L-2-amino-thiazoline-4-carboxylic acid hydrolase, the target here, is an enzyme from Alphaproteobacteria. The sequence used may cover just one domain.

Target sequence: MQDALADVSLKEVEVEMRRHDKEVLEFDVTRCRFAEFFRALGEPELGALLICETDFDIASASEGEVTLNRSQTIMQGAPSCTFRYKFAPRQ

The site is a largely hydrophobic surface of helices and strands, bordered by charged residues. A 93-residue minibinder meets it mainly through its third and fourth helices.

Starting design: SISWREVASGIMQIVDENDDPSEIVEKISEFVLDVLKKAGDIKLAILAWFLASMLLPDKFEELGSPSKEEVKKALKEFKENGKELVKEIKKRS

Structure prediction before any mutation:
Amino acid sequence: MQDALADVSLKEVEVEMRRHDKEVLEFDVTRCRFAEFFRALGEPELGALLICETDFDIASASEGEVTLNRSQTIMQGAPSCTFRYKFAPRQ
Amino acid sequence: SISWREVASGIMQIVDENDDPSEIVEKISEFVLDVLKKAGDIKLAILAWFLASMLLPDKFEELGSPSKEEVKKALKEFKENGKELVKEIKKRS
Repeated sequence: MQDALADVSLKEVEVEMRRHDKEVLEFDVTRCRFAEFFRALGEPELGALLICETDFDIASASEGEVTLNRSQTIMQGAPSCTFRYKFAPRQ
Repeated sequence: SISWREVASGIMQIVDENDDPSEIVEKISEFVLDVLKKAGDIKLAILAWFLASMLLPDKFEELGSPSKEEVKKALKEFKENGKELVKEIKKRS
């Protein structure tokens, strides 16, 4: 698979790639338009519930196959969303 | 099996070809579940869901017609469909 194709997909969401290999996918989201939408409504907590929380719920469902650590989000007022995915080792 | 390129293209096509927020959300959810069921690849399904969640805002804005309440309604549906994806992933974990 070409990294260029993955880069195009992530480019649509304005991300800065940090690391990508078979064990991790780490990137920062630098603009989240859902965050802009919900913050403009004065409802960032609803946005976090509807959009951001699902990222954790889905990763958690895999019970260690995919782990997400995200220390901050734009929805909650930070300057970026710090996505740190880790994938279980495989051969 | 299905590649990331095929998954990403499928999501982008659903977003591009449809005009109704609820329909887009439903078709995306069905597509991602189908990817998981057919490929058995939890990583692909999770990344597909992430991509969808980041493409929807631009599409909703481009439509120009959805009210803020219609967008919120569609996003509540998106959240509910995410719970179905959670259930399917749990079956396979």

All structures and binding effects described here come from computation, not from experiment. Each step edits the binder, starting from the best design so far, and is compared with that design.

## Step 1: S53Q

Binder S53, in helix 3, only grazes target F34. Replacing it with glutamine is predicted to strengthen binding, and the edit is kept. Q53 hydrogen-bonds to target D55 and the backbone of target I51, so its longer side chain probably reaches polar partners that serine cannot.

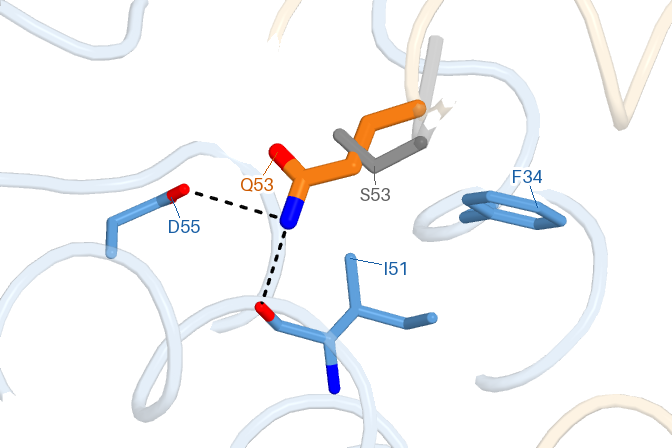
S53Q near target F34, I51 and D55, with the old side chain gray, the new one orange and target residues blue. Each close-up shows one of several predicted models, with close polar atoms joined by dashes; a bond that most other predictions lack is treated as absent in the text.

## Step 2: D58K

Binder D58, also in helix 3, forms a salt bridge with target R33. The charge reversal D58K comes out ahead in the prediction and is carried forward. Lysine gives up the bridge but still lies against R33, as binder E61 now does, while binder M54 regains contact with target V13. The benefit may lie in these surrounding adjustments.

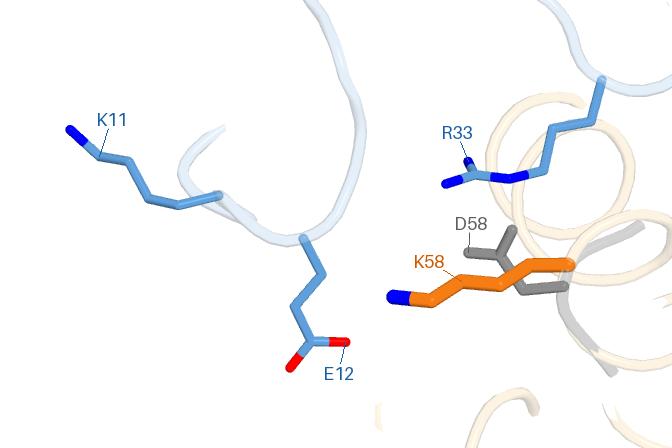
D58K with target K11, E12 and R33.

## Step 3: A8W, D41Y and I42H

Binder A8 in helix 1 and D41 in a loop have no lasting target contacts, while I42 in helix 3 rests against target S62 and E65. Together, the edits are predicted to weaken binding sharply. The variant has no reliable modelled placement. Added bulk could disturb the fold or the fit, but no single edit can be blamed.

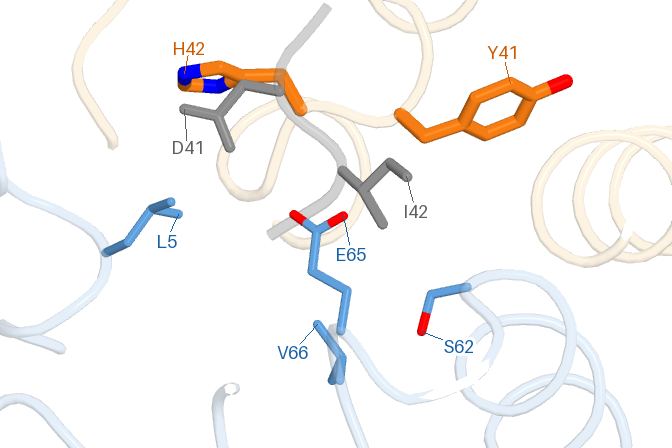
I42H and D41Y overlaid on the earlier design's pose, with target L5, S62, E65 and V66.

## Step 4: F50I

In helix 3, binder F50 sits against target F27, V29 and F83. Isoleucine leaves predicted binding essentially unchanged and is not adopted. It touches target Y85 instead, suggesting that this hydrophobic patch does not require an aromatic ring.

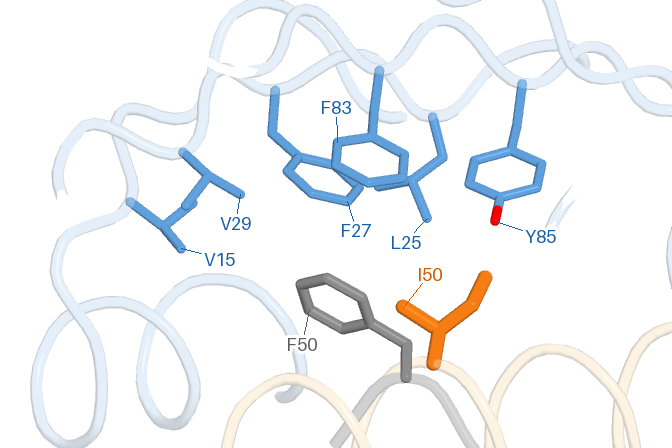
F50I among target V15, L25, F27, V29, F83 and Y85.

## Step 5: W4S, F50I and F78H

F50I returns with edits to binder W4, which touches target A4 from helix 1, and F78, which touches target I51 from helix 4. The trio comes out ahead in the prediction and becomes the best design so far.

Binder S4 hydrogen-bonds to the backbone of target M1, I50 nestles against target L25, F27 and Y85, and H78 makes no persistent contact. Since F50I alone was neutral, the gain presumably involves the other edits or the combination. Removing large rings may let the helices settle differently.

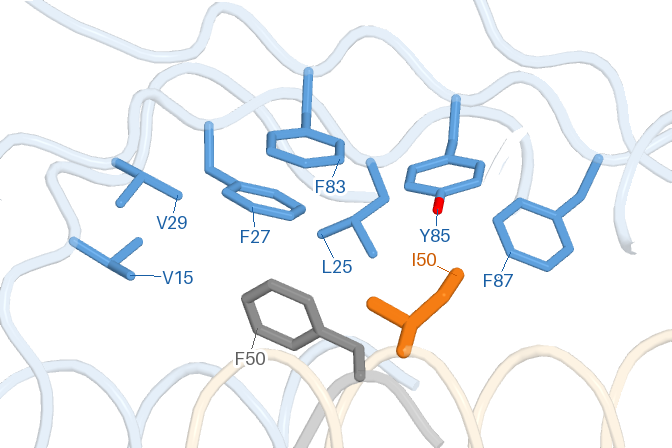
F50I with target V15, L25, F27, V29, F83, Y85 and F87.

## Step 6: D41I, W49E and M54L

Binder D41 now forms a salt bridge with target R90. In helix 3, W49 covers target T54 and I58, and M54 touches target F27. This variant falls far behind in the prediction, with no dependable bound arrangement. Putting a charge against the target's nonpolar I58 is a plausible cause, though position 41 is also altered in both variants that could not be placed.

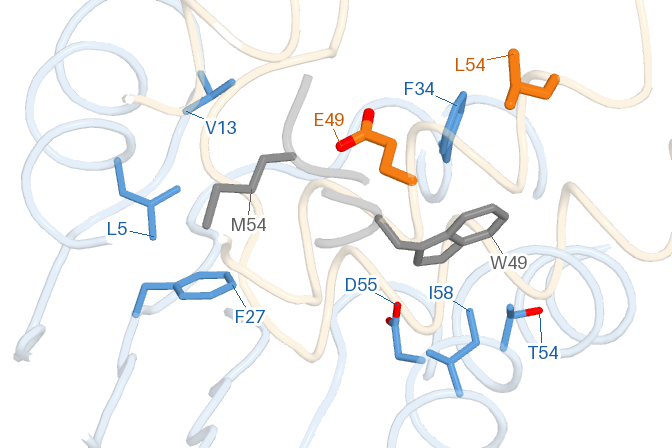
M54L and W49E overlaid on the earlier design's pose, with target L5, V13, F27, F34, T54, D55 and I58.

## Step 7: M12L, I42L and K79I

Binder M12, in helix 1, touches target V8, and I42 touches target E65. From helix 4, K79 hydrogen-bonds to target T54 and the L49 backbone, and forms a salt bridge with target D57. Predicted binding is much weaker after these edits.

Binder L12 only brushes target D7, L42 meets target S62 and E65, and I79 lies against target L50 and I51. Losing the lysine's polar network is the likeliest explanation, although that edit is not isolated.

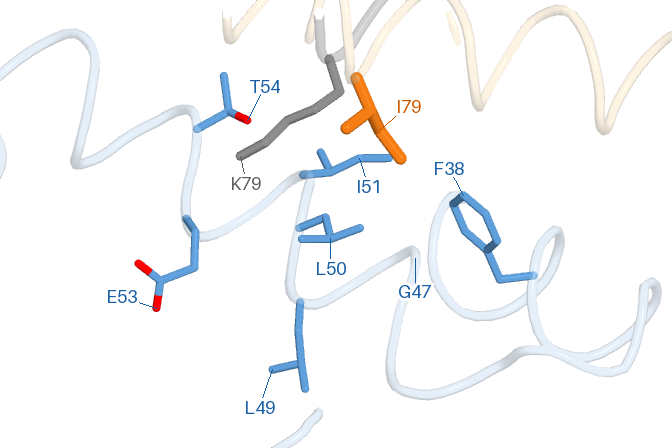
K79I beside target F38, G47, L49, L50, I51, E53 and T54.

## Step 8: L47Y

Binder L47, in helix 3, contacts target M1 and L5. With tyrosine there, the prediction hardly moves, so leucine stays. Y47 keeps those contacts, reaches target L25 and hydrogen-bonds to the M1 backbone. That bond may simply replace one the flexible chain end could make with water.

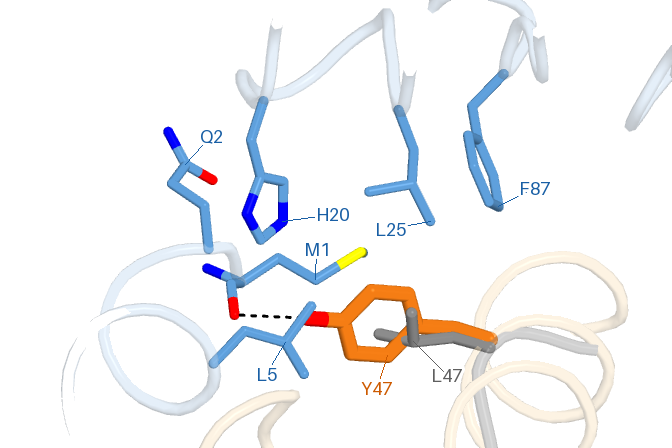
L47Y with target M1, Q2, L5, H20, L25 and F87.

## Step 9: A8E

Binder A8 now rests on target A4. Glutamate comes out level in the prediction and is set aside. It hydrogen-bonds to the backbone of target D7 and V8, but also brings its negative charge close to D7, and the effects may cancel.

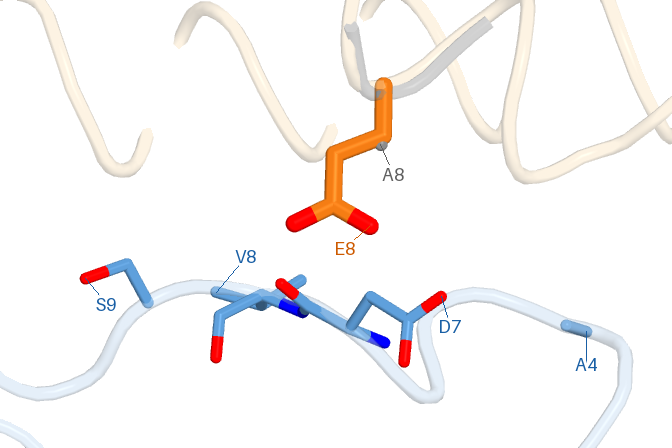
A8E near target A4, D7, V8 and S9.

## Step 10: F60L

Binder F60, in helix 3, leans on target F34. Swapping it for leucine makes no appreciable difference to predicted binding, and F60 remains. L60 scarcely reaches F34, but binder L56, P57 and L75 also serve that ring in the best design so far, perhaps making this contact dispensable.

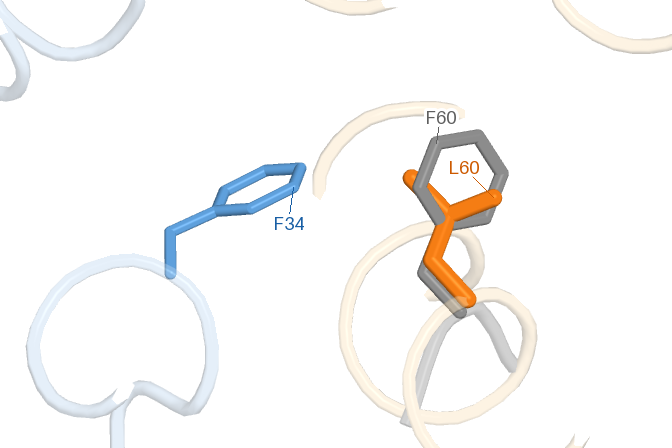
F60L beside target F34.

## Step 11: I50M

Binder I50 lies against target L25, F27 and Y85. Methionine ties with it in the prediction and is not taken up. M50 retains the F27 and Y85 contacts, again suggesting that the patch accepts several hydrophobic shapes.

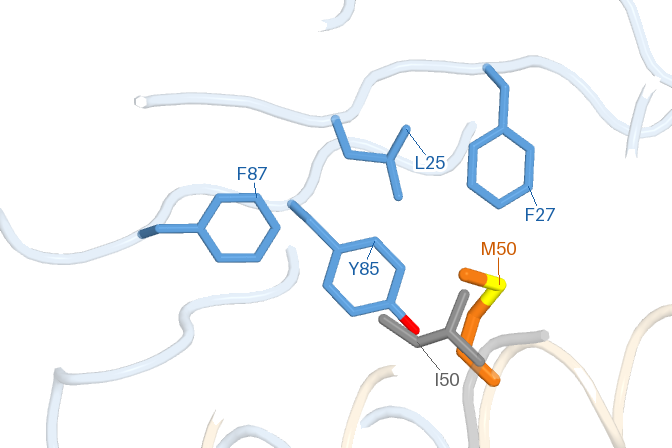
I50M with target L25, F27, Y85 and F87.

## Step 12: S4K

Binder S4 touches target M1 and hydrogen-bonds to its backbone. Lysine is predicted to bind about equally well, so serine stays. K4 keeps the contact without the bond, which makes that bond an unlikely explanation for the gain in step 5.

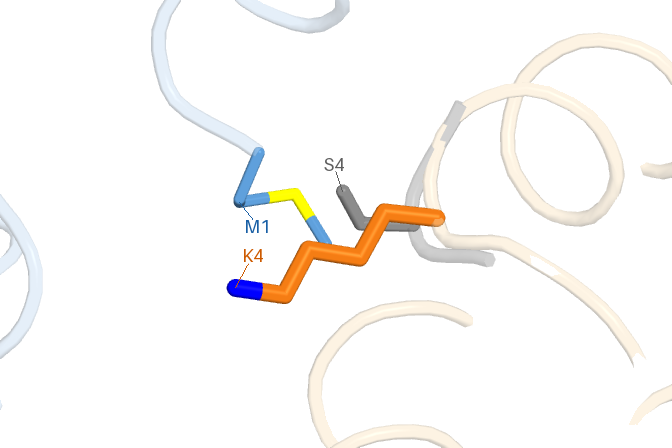
S4K next to target M1.

## Step 13: I46M, K58A and L75Y

In helix 3, binder I46 contacts target I58 and V66, and K58 contacts target R33. In helix 4, L75 fits among target F34, F38 and I51. The combined edits are predicted to weaken binding greatly.

Each replacement keeps those partners, with M46 adding target A59 and Y75 adding target F37. The contacts do not explain the loss, though tyrosine's bulk and hydroxyl may suit this hydrophobic cluster poorly.

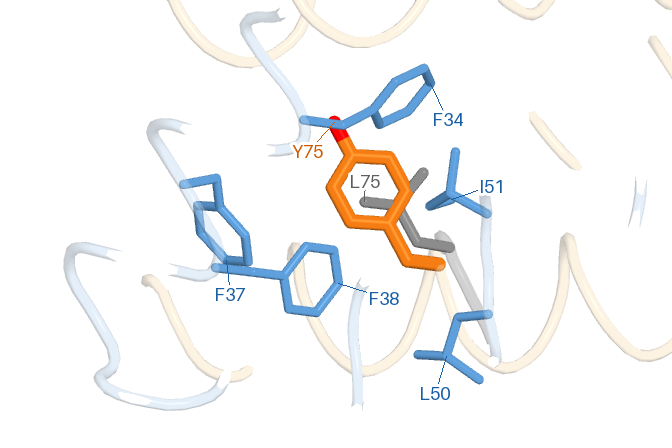
L75Y among target F34, F37, F38, L50 and I51.

## Step 14: A8K, L56F and S93K

Binder A8 touches target A4, and L56 in helix 3 touches target F34. The terminal S93 contacts target E63 and hydrogen-bonds to the target's A61 backbone. This set comes out behind in the prediction.

Binder K8 meets target D7 and V8, F56 stays on target F34, and K93 trades the hydrogen bond for a salt bridge with target E65. Binder Q53 also loses its backbone bond, but that happened harmlessly in steps 4 and 10, so the cause is unclear.

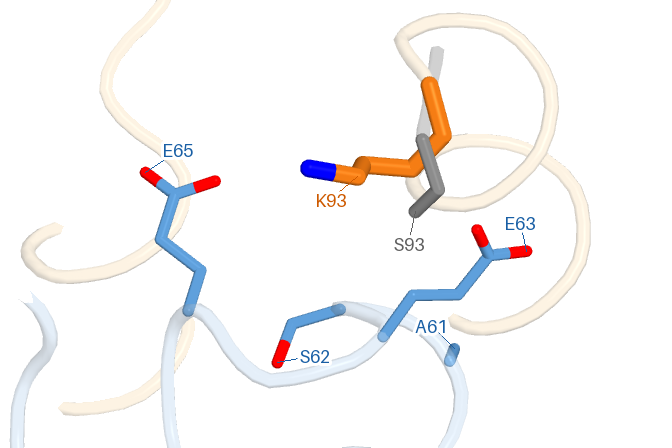
S93K with target A61, S62, E63 and E65.

## Step 15: M54L

The edit at binder M54, which contacts target F27, now appears alone. Predicted binding holds steady, and methionine is retained. Leucine keeps the F27 contact, apparently an adequate hydrophobic substitute. That points to D41I, W49E or a combined effect as the trouble in step 6.

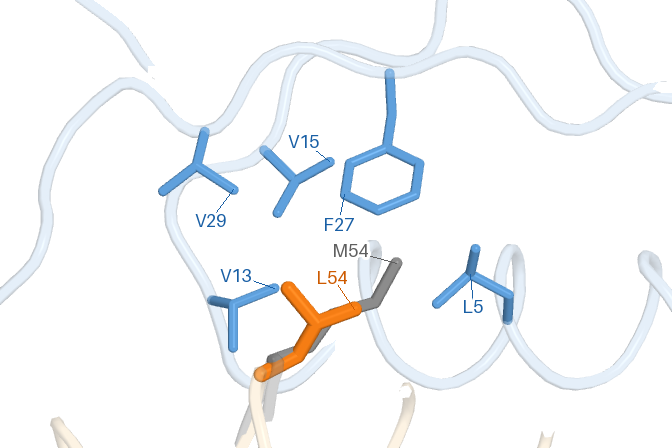
M54L with target L5, V13, V15, F27 and V29.

## Step 16: S4Y, P57L and V71A

Binder S4 bonds to target M1, P57 in helix 3 sits against target R33 and F34, and V71 in helix 4 touches target F37. In the prediction, the variant trails by a wide margin.

Binder Y4 only skims target Q2 and A4, while L57 and A71 keep their partners. Replacing proline may reshape the helix, and alanine offers F37 less surface, but the edits cannot be separated.

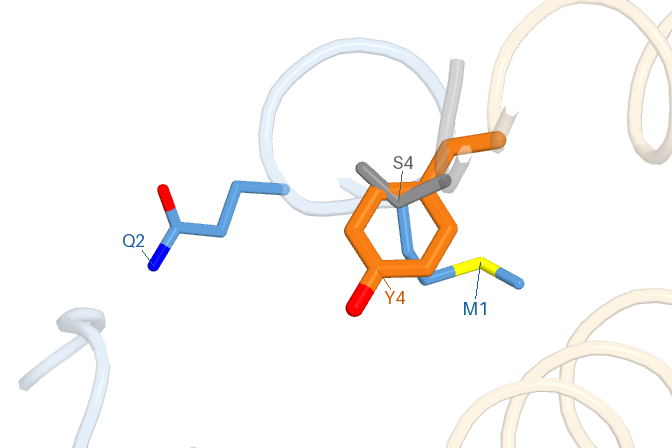
S4Y near target M1 and Q2.

## Step 17: K79R

Binder K79 touches target L50 and makes polar links to target L49, T54 and D57. Arginine neither gains nor loses noticeably in the prediction, so lysine stays. R79 drops the L49 backbone bond but preserves the T54 hydrogen bond and D57 salt bridge, consistent with a long, positive side chain being what matters here.

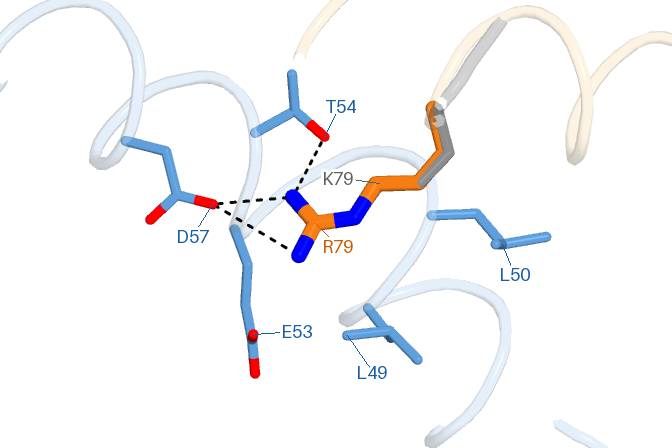
K79R with target L49, L50, E53, T54 and D57.

## What this target wants

The best design overall comes from step 5 and carries W4S, F50I, S53Q, D58K and F78H. It is predicted to bind far more strongly than the start, with a confidently modelled interface.

Final design: SISSREVASGIMQIVDENDDPSEIVEKISEFVLDVLKKAGDIKLAILAWILAQMLLPKKFEELGSPSKEEVKKALKEHKENGKELVKEIKKRS

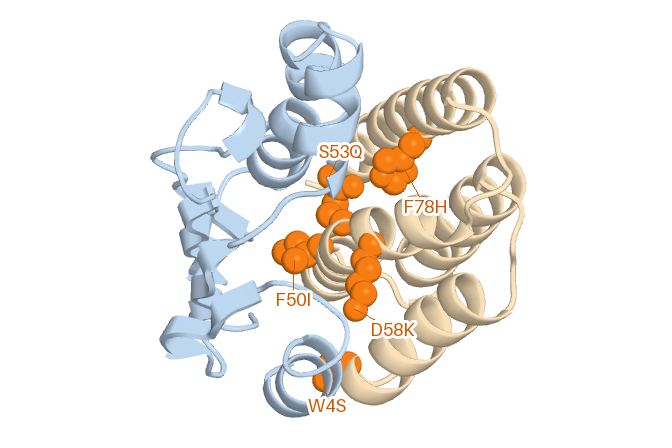
The final complex, with the target pale blue, the binder pale orange and side chains that differ from the start as orange spheres.

The predictions favor a hydrophobic face across binder helices 3 and 4. Binder I46, W49, L85 and V86 surround target I58, while L56, P57, V71 and L75 cover the target's F34, F37 and F38 cluster. Binder positions 50 and 54, facing the target's strands, accept more than one nonpolar side chain.

Polar residues complete the modelled fit. Glutamine at binder position 53 reaches target D55 and the I51 backbone, and lysine or arginine at 79 engages target T54 and D57. Lysine is favored over aspartate at binder position 58, despite the nearby target R33. At binder position 4, serine and lysine both serve.

The predictions argue for caution with a charge at binder position 49, a hydrophobe at 79, extra bulk at 75, or replacing D41 or P57, although each warning rests on combined edits. Extra contacts alone are a poor guide: new backbone hydrogen bonds from binder positions 8 and 47 bring no predicted gain.